# Designing a minibinder against a TusA family sulfurtransferase

Our target is a sulfurtransferase TusA family protein from Chloroflexota.

Target sequence: MQLSTPTPHKTIDLSGLRCPHLVVATMKALRSLECDQILQVITTDLNSPSNMTAWSRQSGHQLLELYDDDGRFYFFFRRGVETAVSSMPLEEVISNR

Starting binder sequence: SPEEEEGKIFYLNLIAQFFNSLFPNVSEGKRQRFLELLRKVKSKRTAKRVMDVMMEAVDVLEAGEGKSADEVADELLRKIEEVVKNQ

Here is the predicted structure of the unmutated complex.
Amino acid sequence: MQLSTPTPHKTIDLSGLRCPHLVVATMKALRSLECDQILQVITTDLNSPSNMTAWSRQSGHQLLELYDDDGRFYFFFRRGVETAVSSMPLEEVISNR
Amino acid sequence: SPEEEEGKIFYLNLIAQFFNSLFPNVSEGKRQRFLELLRKVKSKRTAKRVMDVMMEAVDVLEAGEGKSADEVADELLRKIEEVVKNQ
């Protein structure tokens, strides 16, 4: 049985990279997204599942899914809300919702 | 709280690894100044702000704006010091 994978708003391929560059590139990509948008990250480093999961716990971004396929690891992150409120469009603030 | 301290330490370790990766040839003096600044970080929030400054340094290095790695490291240390002073 295969789990349903989220549809990402953006995909980055970080094959060949290791931490800390994996985390930094992921952070930069998530900052380019809006709150609740989904980033897919592709890696090859064998330590990336452990490192990225640990980072997710500290970051405020949610790791929705992690799987491996054919030598690659696939991460799906939902961008957290910590900066989205401060970047809310003025129209939404004024409109009572 | 134990969770706040855990988060602070997590980010500080990440920052240290990142510094070593960005500046593998930095002088021992600059490395020691960097470590001394990290020891002064008191909260997870400040550690995250230091991480933001680290990411700016990456942007400068990638842009290739004519600055040497040594010059970027000097500016980075100055910015980290400012973050720590204002925490």
């Amino acid at each position: 049985m295969q789990l349903s994978t989220p549809t990402p708003h953006k995909t980055i391929d970080l094959s060949g990279l290791r931490c800390p560059h994996l985390v930094v590139a992921t952070m930069k990509a998530l900052r380019s997204l809006e709150c609740d948008q989904i980033l897919q990250v592709i890696t090859t480093d064998l330590n990336s599942p452990s490192n990225m999961t640990a980072w997710s716990r500290q970051s405020g971004h949610q790791l929705l899914e992690l799987y491996d396929d054919d030598g690659r690891f696939y991460f799906f992150f939902r961008r957290g809300v910590e900066t989205a409120v401060s970047s809310m469009p003025l129209e939404e603030v004024i409109s009572n919702r | 709280s134990p969770e706040e301290e855990e988060g602070k330490i997590f980010y500080l370790n990440l920052i240290a690894q990142f510094f070593n990766s960005l500046f593998p040839n930095v002088s021992e003096g600059k490395r020691q100044r960097f470590l001394e600044l990290l020891r002064k970080v008191k909260s997870k929030r400040t550690a995250k702000r230091v991480m933001d400054v680290m990411m700016e340094a990456v942007d400068v290095l990638e842009a290739g704006e004519g600055k040497s790695a040594d010059e970027v490291a000097d500016e980075l240390l100055r910015k980290i010091e400012e973050v720590v002073k204002n925490q």

Every structure and binding outcome here is a computational prediction, and none comes from an assay.

## 1. Glu56 to Asp

We begin in the binder's third helix, with Glu56 to Asp. Against the target, this variant is predicted to perform better than the starting design.

The glutamate has no lasting contact with the target, whereas the aspartate forms a salt bridge with the target's Arg31. The charge is the same, so the shorter side chain presumably just places it better. The binder's Val58 also comes to rest against the target's Lys28. This becomes our working design.

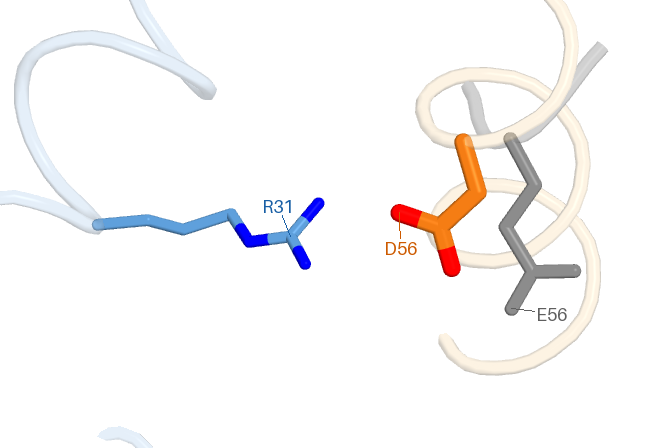
Glu56 to Asp beside the target's Arg31, with the old side chain in gray, the new one in orange and target residues in blue. Throughout, dashed lines are the polar contacts of just the one model drawn; the text counts only contacts that most of the models share.

## 2. Val58 to Met

Now take that valine. Val58 to Met, within the binding region, has a neutral influence on predicted binding.

Methionine keeps the contact with the target's Lys28 and extends to its Val24. Elsewhere, though, the binder's Lys44 loses a hydrogen bond to the target's Gln58. The gain and loss may cancel, and we keep valine.

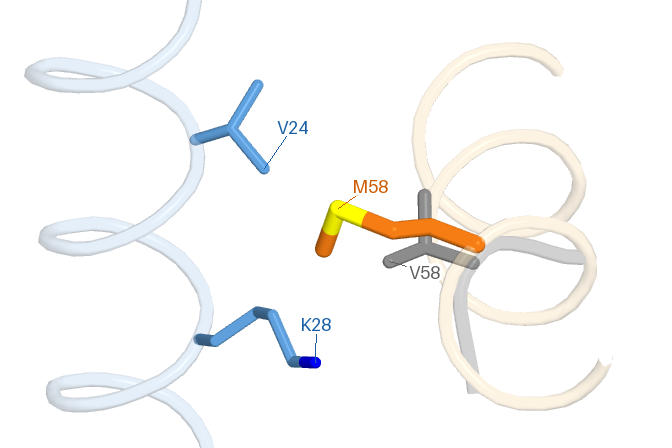
Val58 to Met near the target's Val24 and Lys28, with the old binder laid onto the new pose.

## 3. Glu6 to Asn

With Glu6 to Asn, in the first helix, the binder likely ranks alongside the working design.

The glutamate only grazes the target's Gln58, and the asparagine makes no steady contact. There seems to be little to lose here, even in removing a charge. Glu6 stays.

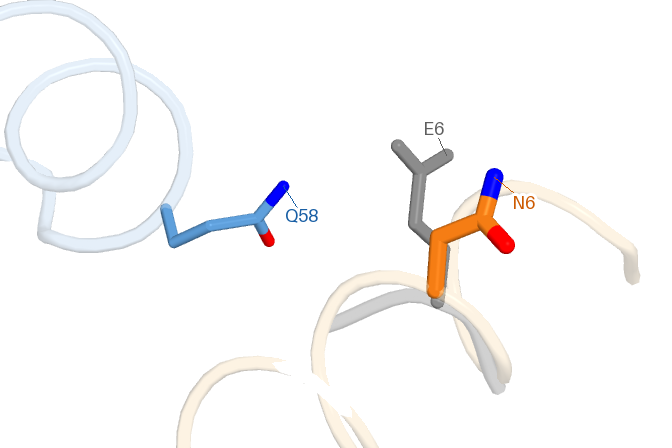
Glu6 to Asn, shown with the target's Gln58.

## 4. Asp52 to Glu

Back in the third helix, we try Asp52 to Glu. The variant is expected to perform on par with the working design.

You might expect a penalty from the contacts. Aspartate pairs with the target's Arg31, while the longer glutamate gives up that bridge and sits near a like charge, the target's Glu82. The binder's Lys44 also loses a hydrogen bond to the target's Gln58. These changes don't explain the even result. We retain Asp52.

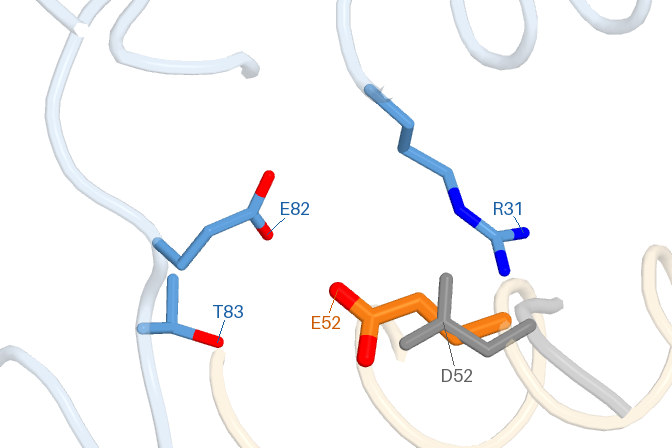
Asp52 to Glu among the target's Arg31, Glu82 and Thr83.

## 5. Phe18 to Leu

Phe18 to Leu, on the binding face of the first helix, is predicted to favor binding to the target.

Both side chains lie against the target's Pro20 and Val24, so we gain no new partner. In fact, the binder's Met55 loses contact with the target's Arg31, and its Val58 with the target's Lys28. My inference is that this nonpolar patch accommodates a compact aliphatic group more comfortably than a ring. Leu18 joins the working design.

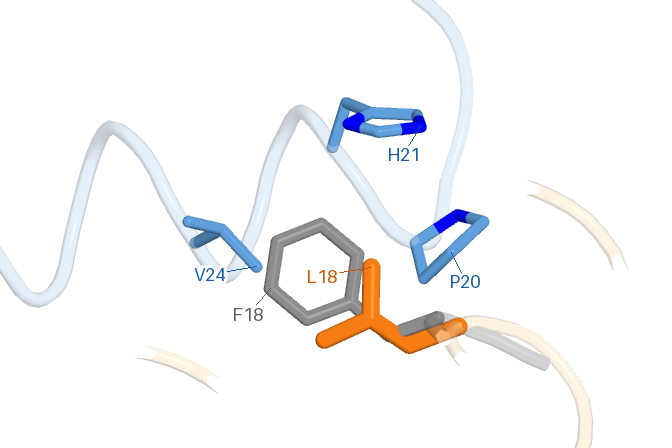
Phe18 to Leu beside the target's Pro20, His21 and Val24.

## 6. Tyr11 to Asp and Leu14 to Tyr

Here we make two replacements in the first helix. With Tyr11 to Asp and Leu14 to Tyr, the binder likely ranks far below the working design.

Beforehand, Tyr11 leans on the target's Gln58 and hydrogen-bonds to its backbone, while Leu14 covers the target's Pro20 and Val23. Afterward, the binder cannot be placed with confidence, so we have no new contacts to read. Trading an aromatic surface for a small charge could be costly, as could crowding the leucine's site with a polar-tipped ring. We can't separate the effects, and we take neither forward.

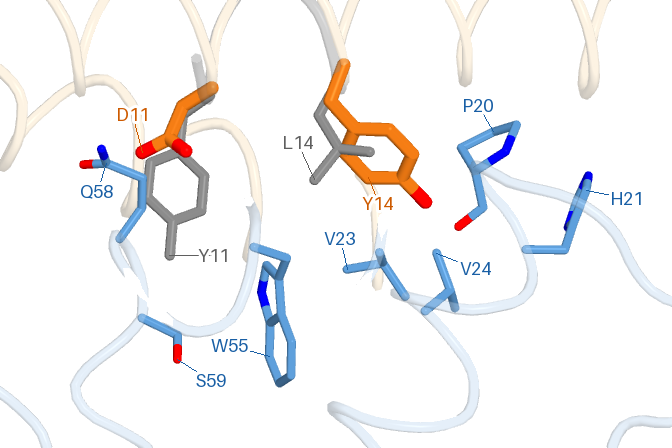
Tyr11 to Asp and Leu14 to Tyr, laid onto the earlier design's pose, with the target's Pro20, His21, Val23, Val24, Trp55, Gln58 and Ser59.

## 7. Ile15 to Pro

Next door, we try Ile15 to Pro. Against the target, this variant is computed to perform far worse than the working design.

Neither residue has a steady target contact, yet the pose moves. The binder's Phe10 leaves the target's Ala54, and its Lys44 loses its hydrogen bonds to the target's Gln58. New contacts, from binder Leu12 to target Leu90 and binder Lys44 to target Ala84, evidently don't compensate. Proline lacks the backbone hydrogen that a helix needs, so it probably distorts the helix carrying the neighboring contact residues. We keep Ile15.

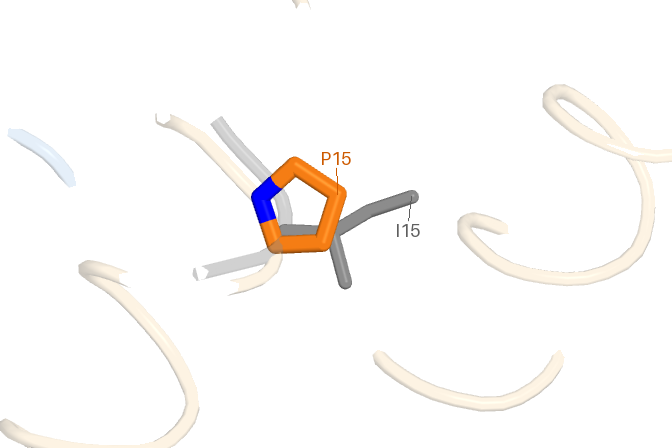
Ile15 to Pro, with the old binder laid onto the new pose and no target residue close enough to draw.

## 8. Arg33 to Lys

Arg33 to Lys, in the binder's second helix, has a neutral influence on modelled binding.

Neither side chain engages the target, and both are positive and comfortable in a helix. That is probably why so little changes. The working design keeps its arginine.

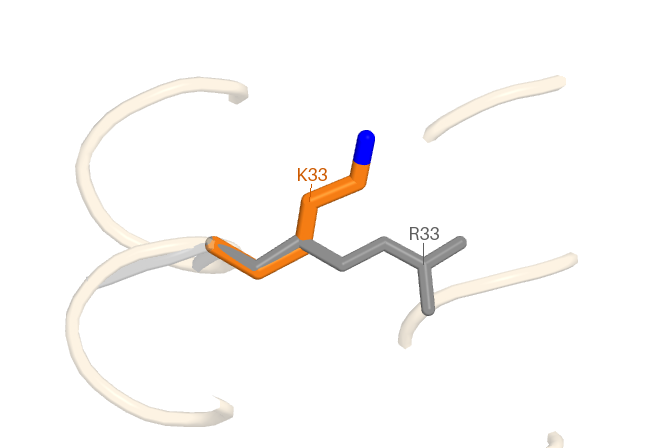
Arg33 to Lys, with the old binder laid onto the new pose and no target residue within drawing range.

## 9. Lys48 to Met and Lys67 to Val

With Lys48 to Met in the third helix and Lys67 to Val in a loop, the binder likely ranks above the working design.

Lys48 bridges to the target's Glu82 in the starting design, but by now it only brushes the target's Gln58 and Ser59. Methionine, similarly long but uncharged, settles against the target's Ala84. The binder's Tyr11 also picks up contact with the target's Trp55. Position 67 has no steady target contact either way.

It is tempting to credit the methionine's nonpolar packing, but the replacements come together, so the gain belongs to the pair. We carry both forward.

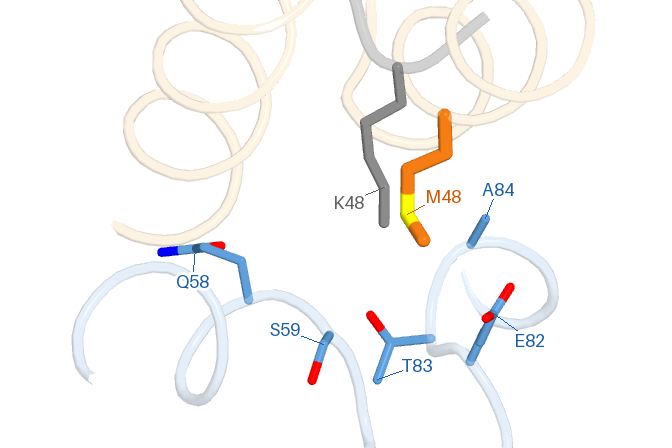
Lys48 to Met among the target's Gln58, Ser59, Glu82, Thr83 and Ala84.

## 10. Leu18 to Tyr

We return to position 18 with Leu18 to Tyr. This variant is predicted to perform worse against the target than the working design.

Tyrosine keeps the leucine's partners, the target's Pro20 and Val24, and adds the target's His21. Meanwhile, the binder's Tyr11 loses the target's Trp55. So touching more residues locally need not help. Leucine has now outranked both phenylalanine and tyrosine, which suggests that a bulky ring here makes the helix sit less well. Leu18 stays.

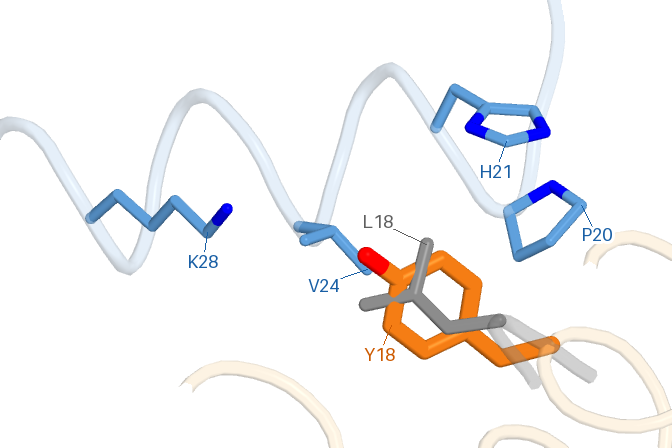
Leu18 to Tyr near the target's Pro20, His21, Val24 and Lys28.

## 11. Glu4 to Asp

Glu4 to Asp, near the start of the first helix, is expected to have a neutral influence on binding.

This is the same chemical change as in our first step, but here neither length finds a steady partner on the target. Shortening an acid seems to matter only where the surroundings can use it. We leave Glu4 in place.

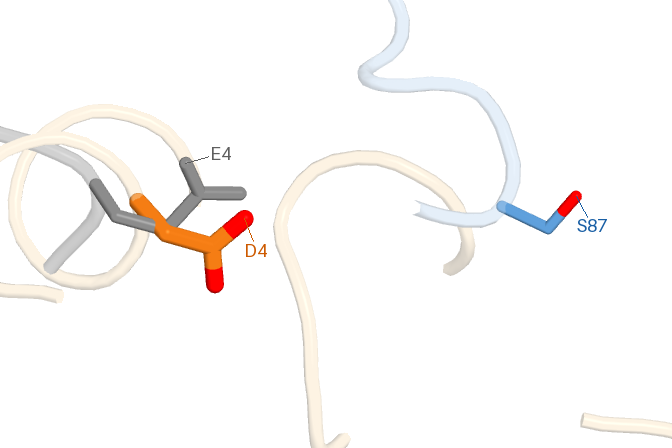
Glu4 to Asp, shown with the target's Ser87.

## 12. Arg45 to Lys

With Arg45 to Lys, in the third helix, the binder likely ranks alongside the working design.

Arginine only skims the target's Ala84, while lysine rests against it. The binder's Lys44 also reaches that alanine, and its Met48 meets the target's Glu82. These additions bring no clear predicted benefit, perhaps because they are peripheral. Arg45 remains.

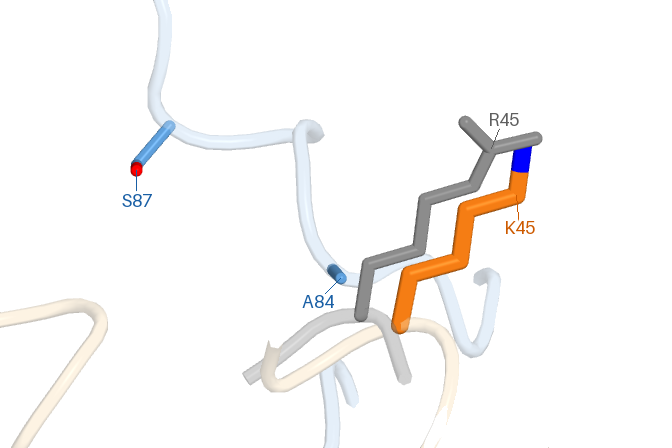
Arg45 to Lys near the target's Ala84 and Ser87.

## 13. Ser21 to Tyr and Met55 to Leu

Now we combine Ser21 to Tyr, in the first helix, with Met55 to Leu, in the third. Against the target, the variant is predicted to perform far worse than the working design.

Serine hydrogen-bonds to the target's His21, which the much larger tyrosine hardly reaches. Met55 lies across the target's Met27 and Lys28, while the branched leucine meets Val24, Met27 and Arg31 instead. The pose shifts, and the binder's Tyr11 loses the target's Trp55. The binder's Asp52 also gives up its salt bridge with the target's Arg31, although Asp56 regains one.

The lost hydrogen bond, the altered packing or both could be responsible. We adopt neither replacement.

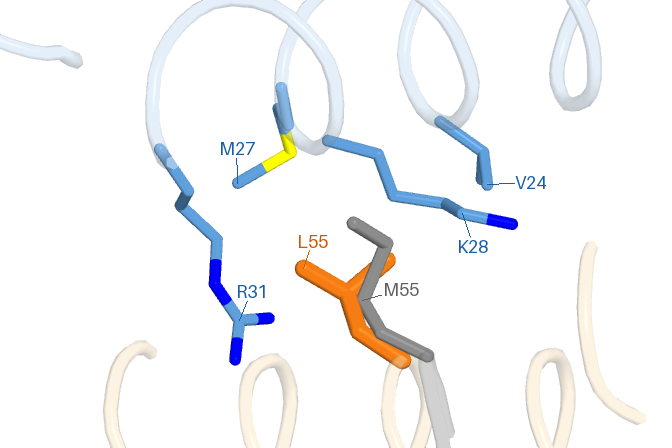
Met55 to Leu among the target's Val24, Met27, Lys28 and Arg31.

## 14. Ser21 to Thr and Glu62 to Ala

Within the binding region, Ser21 to Thr together with Glu62 to Ala disfavors predicted binding.

Threonine still has a hydroxyl, but it rests against the target's His21 without the serine's hydrogen bond. In the third helix, Glu62 forms a salt bridge with the target's Lys28, which alanine cannot do. The pose shifts again. The binder's Met48 gains the target's Glu82, but its Tyr11 and Lys44 lose their packing against the target's Trp55 and Gln58, respectively.

Either lost polar interaction might account for the decline. We keep Ser21 and Glu62.

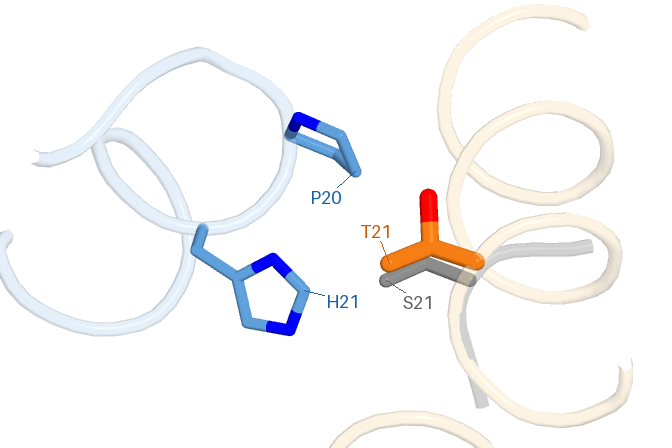
Ser21 to Thr beside the target's Pro20 and His21.

## 15. Glu4 to His

With Glu4 to His, the binder likely ranks level with the working design.

Histidine, like the glutamate and aspartate before it, makes no steady target contact. Even losing the negative charge has little effect, so this position appears tolerant. Glu4 stays.

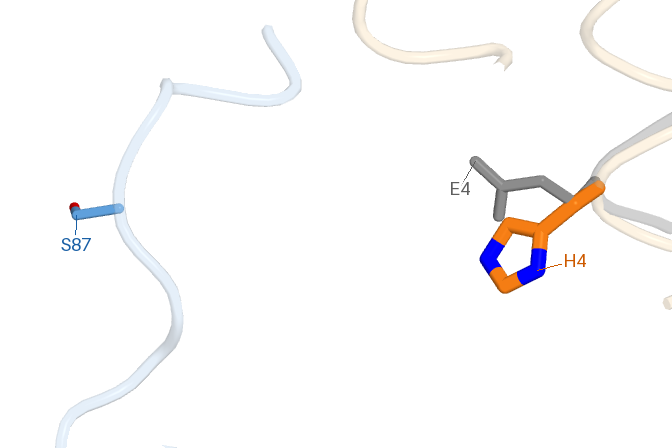
Glu4 to His, shown with the target's Ser87.

## 16. Leu14 to Gln

Consider Leu14 to Gln, this time the only change in the first helix. The variant is computed to perform worse against the target than the working design.

Leucine covers the target's Pro20 and Val23, whereas glutamine holds only Pro20. A polar amide is probably a poor match for these hydrocarbon side chains, which offer it no hydrogen bond. We keep Leu14.

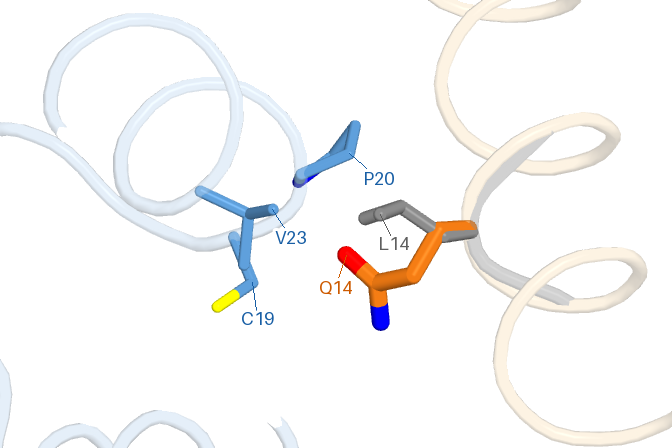
Leu14 to Gln near the target's Cys19, Pro20 and Val23, with the old binder laid onto the new pose.

## What this target wants

Our best design is the one from step 9, carrying Glu56 to Asp, Phe18 to Leu, Lys48 to Met and Lys67 to Val. It is predicted to bind far better than the start, with a confidently modelled interface.

Final binder sequence: SPEEEEGKIFYLNLIAQLFNSLFPNVSEGKRQRFLELLRKVKSKRTAMRVMDVMMDAVDVLEAGEGVSADEVADELLRKIEEVVKNQ

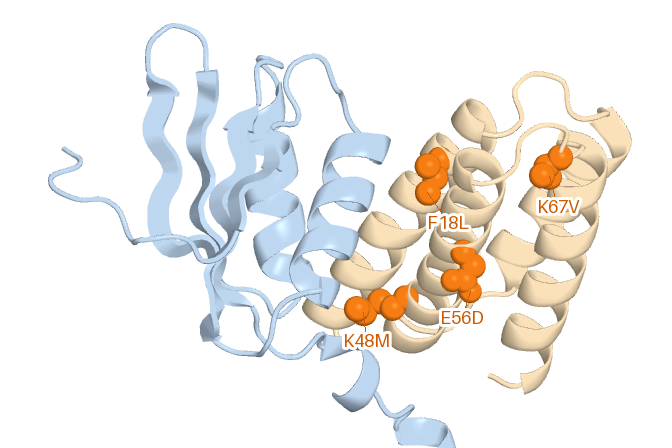
The whole final complex, with the target in pale blue, the binder in pale orange and side chains that differ from the start as orange spheres.

Along the binder's first helix, the predictions favor medium-sized aliphatic residues, Leu14 and Leu18, over the target's Pro20, Val23 and Val24. The aromatic Phe10 and Tyr11 cover the target's Trp55 and Gln58, and the small Ser21 hydrogen-bonds to its His21. Our evidence for Tyr11 and Ser21 comes only from paired replacements, and Phe10 is untested.

Along the third helix, the favored design puts methionines at 51 and 55 against the target's Met27, and at 48 against its Ala84. The binder's Lys44 hydrogen-bonds to the target's Gln58 and Thr83. Acids meet the target's positive charges: Asp52 pairs with Arg31, and Asp59 and Glu62 with Lys28. Aspartate is also preferred over glutamate at 56, though its own salt bridge is absent from the final model.

The predictions argue against proline at 15, aromatic rings at 18 and a polar amide at 14. More tentatively, they discourage disturbing the polar contacts to the target's His21 and Lys28. Binder positions 4, 6, 33 and 45 tolerate the replacements tried, so the predictions favor concentrating on an intact first helix and a close nonpolar fit.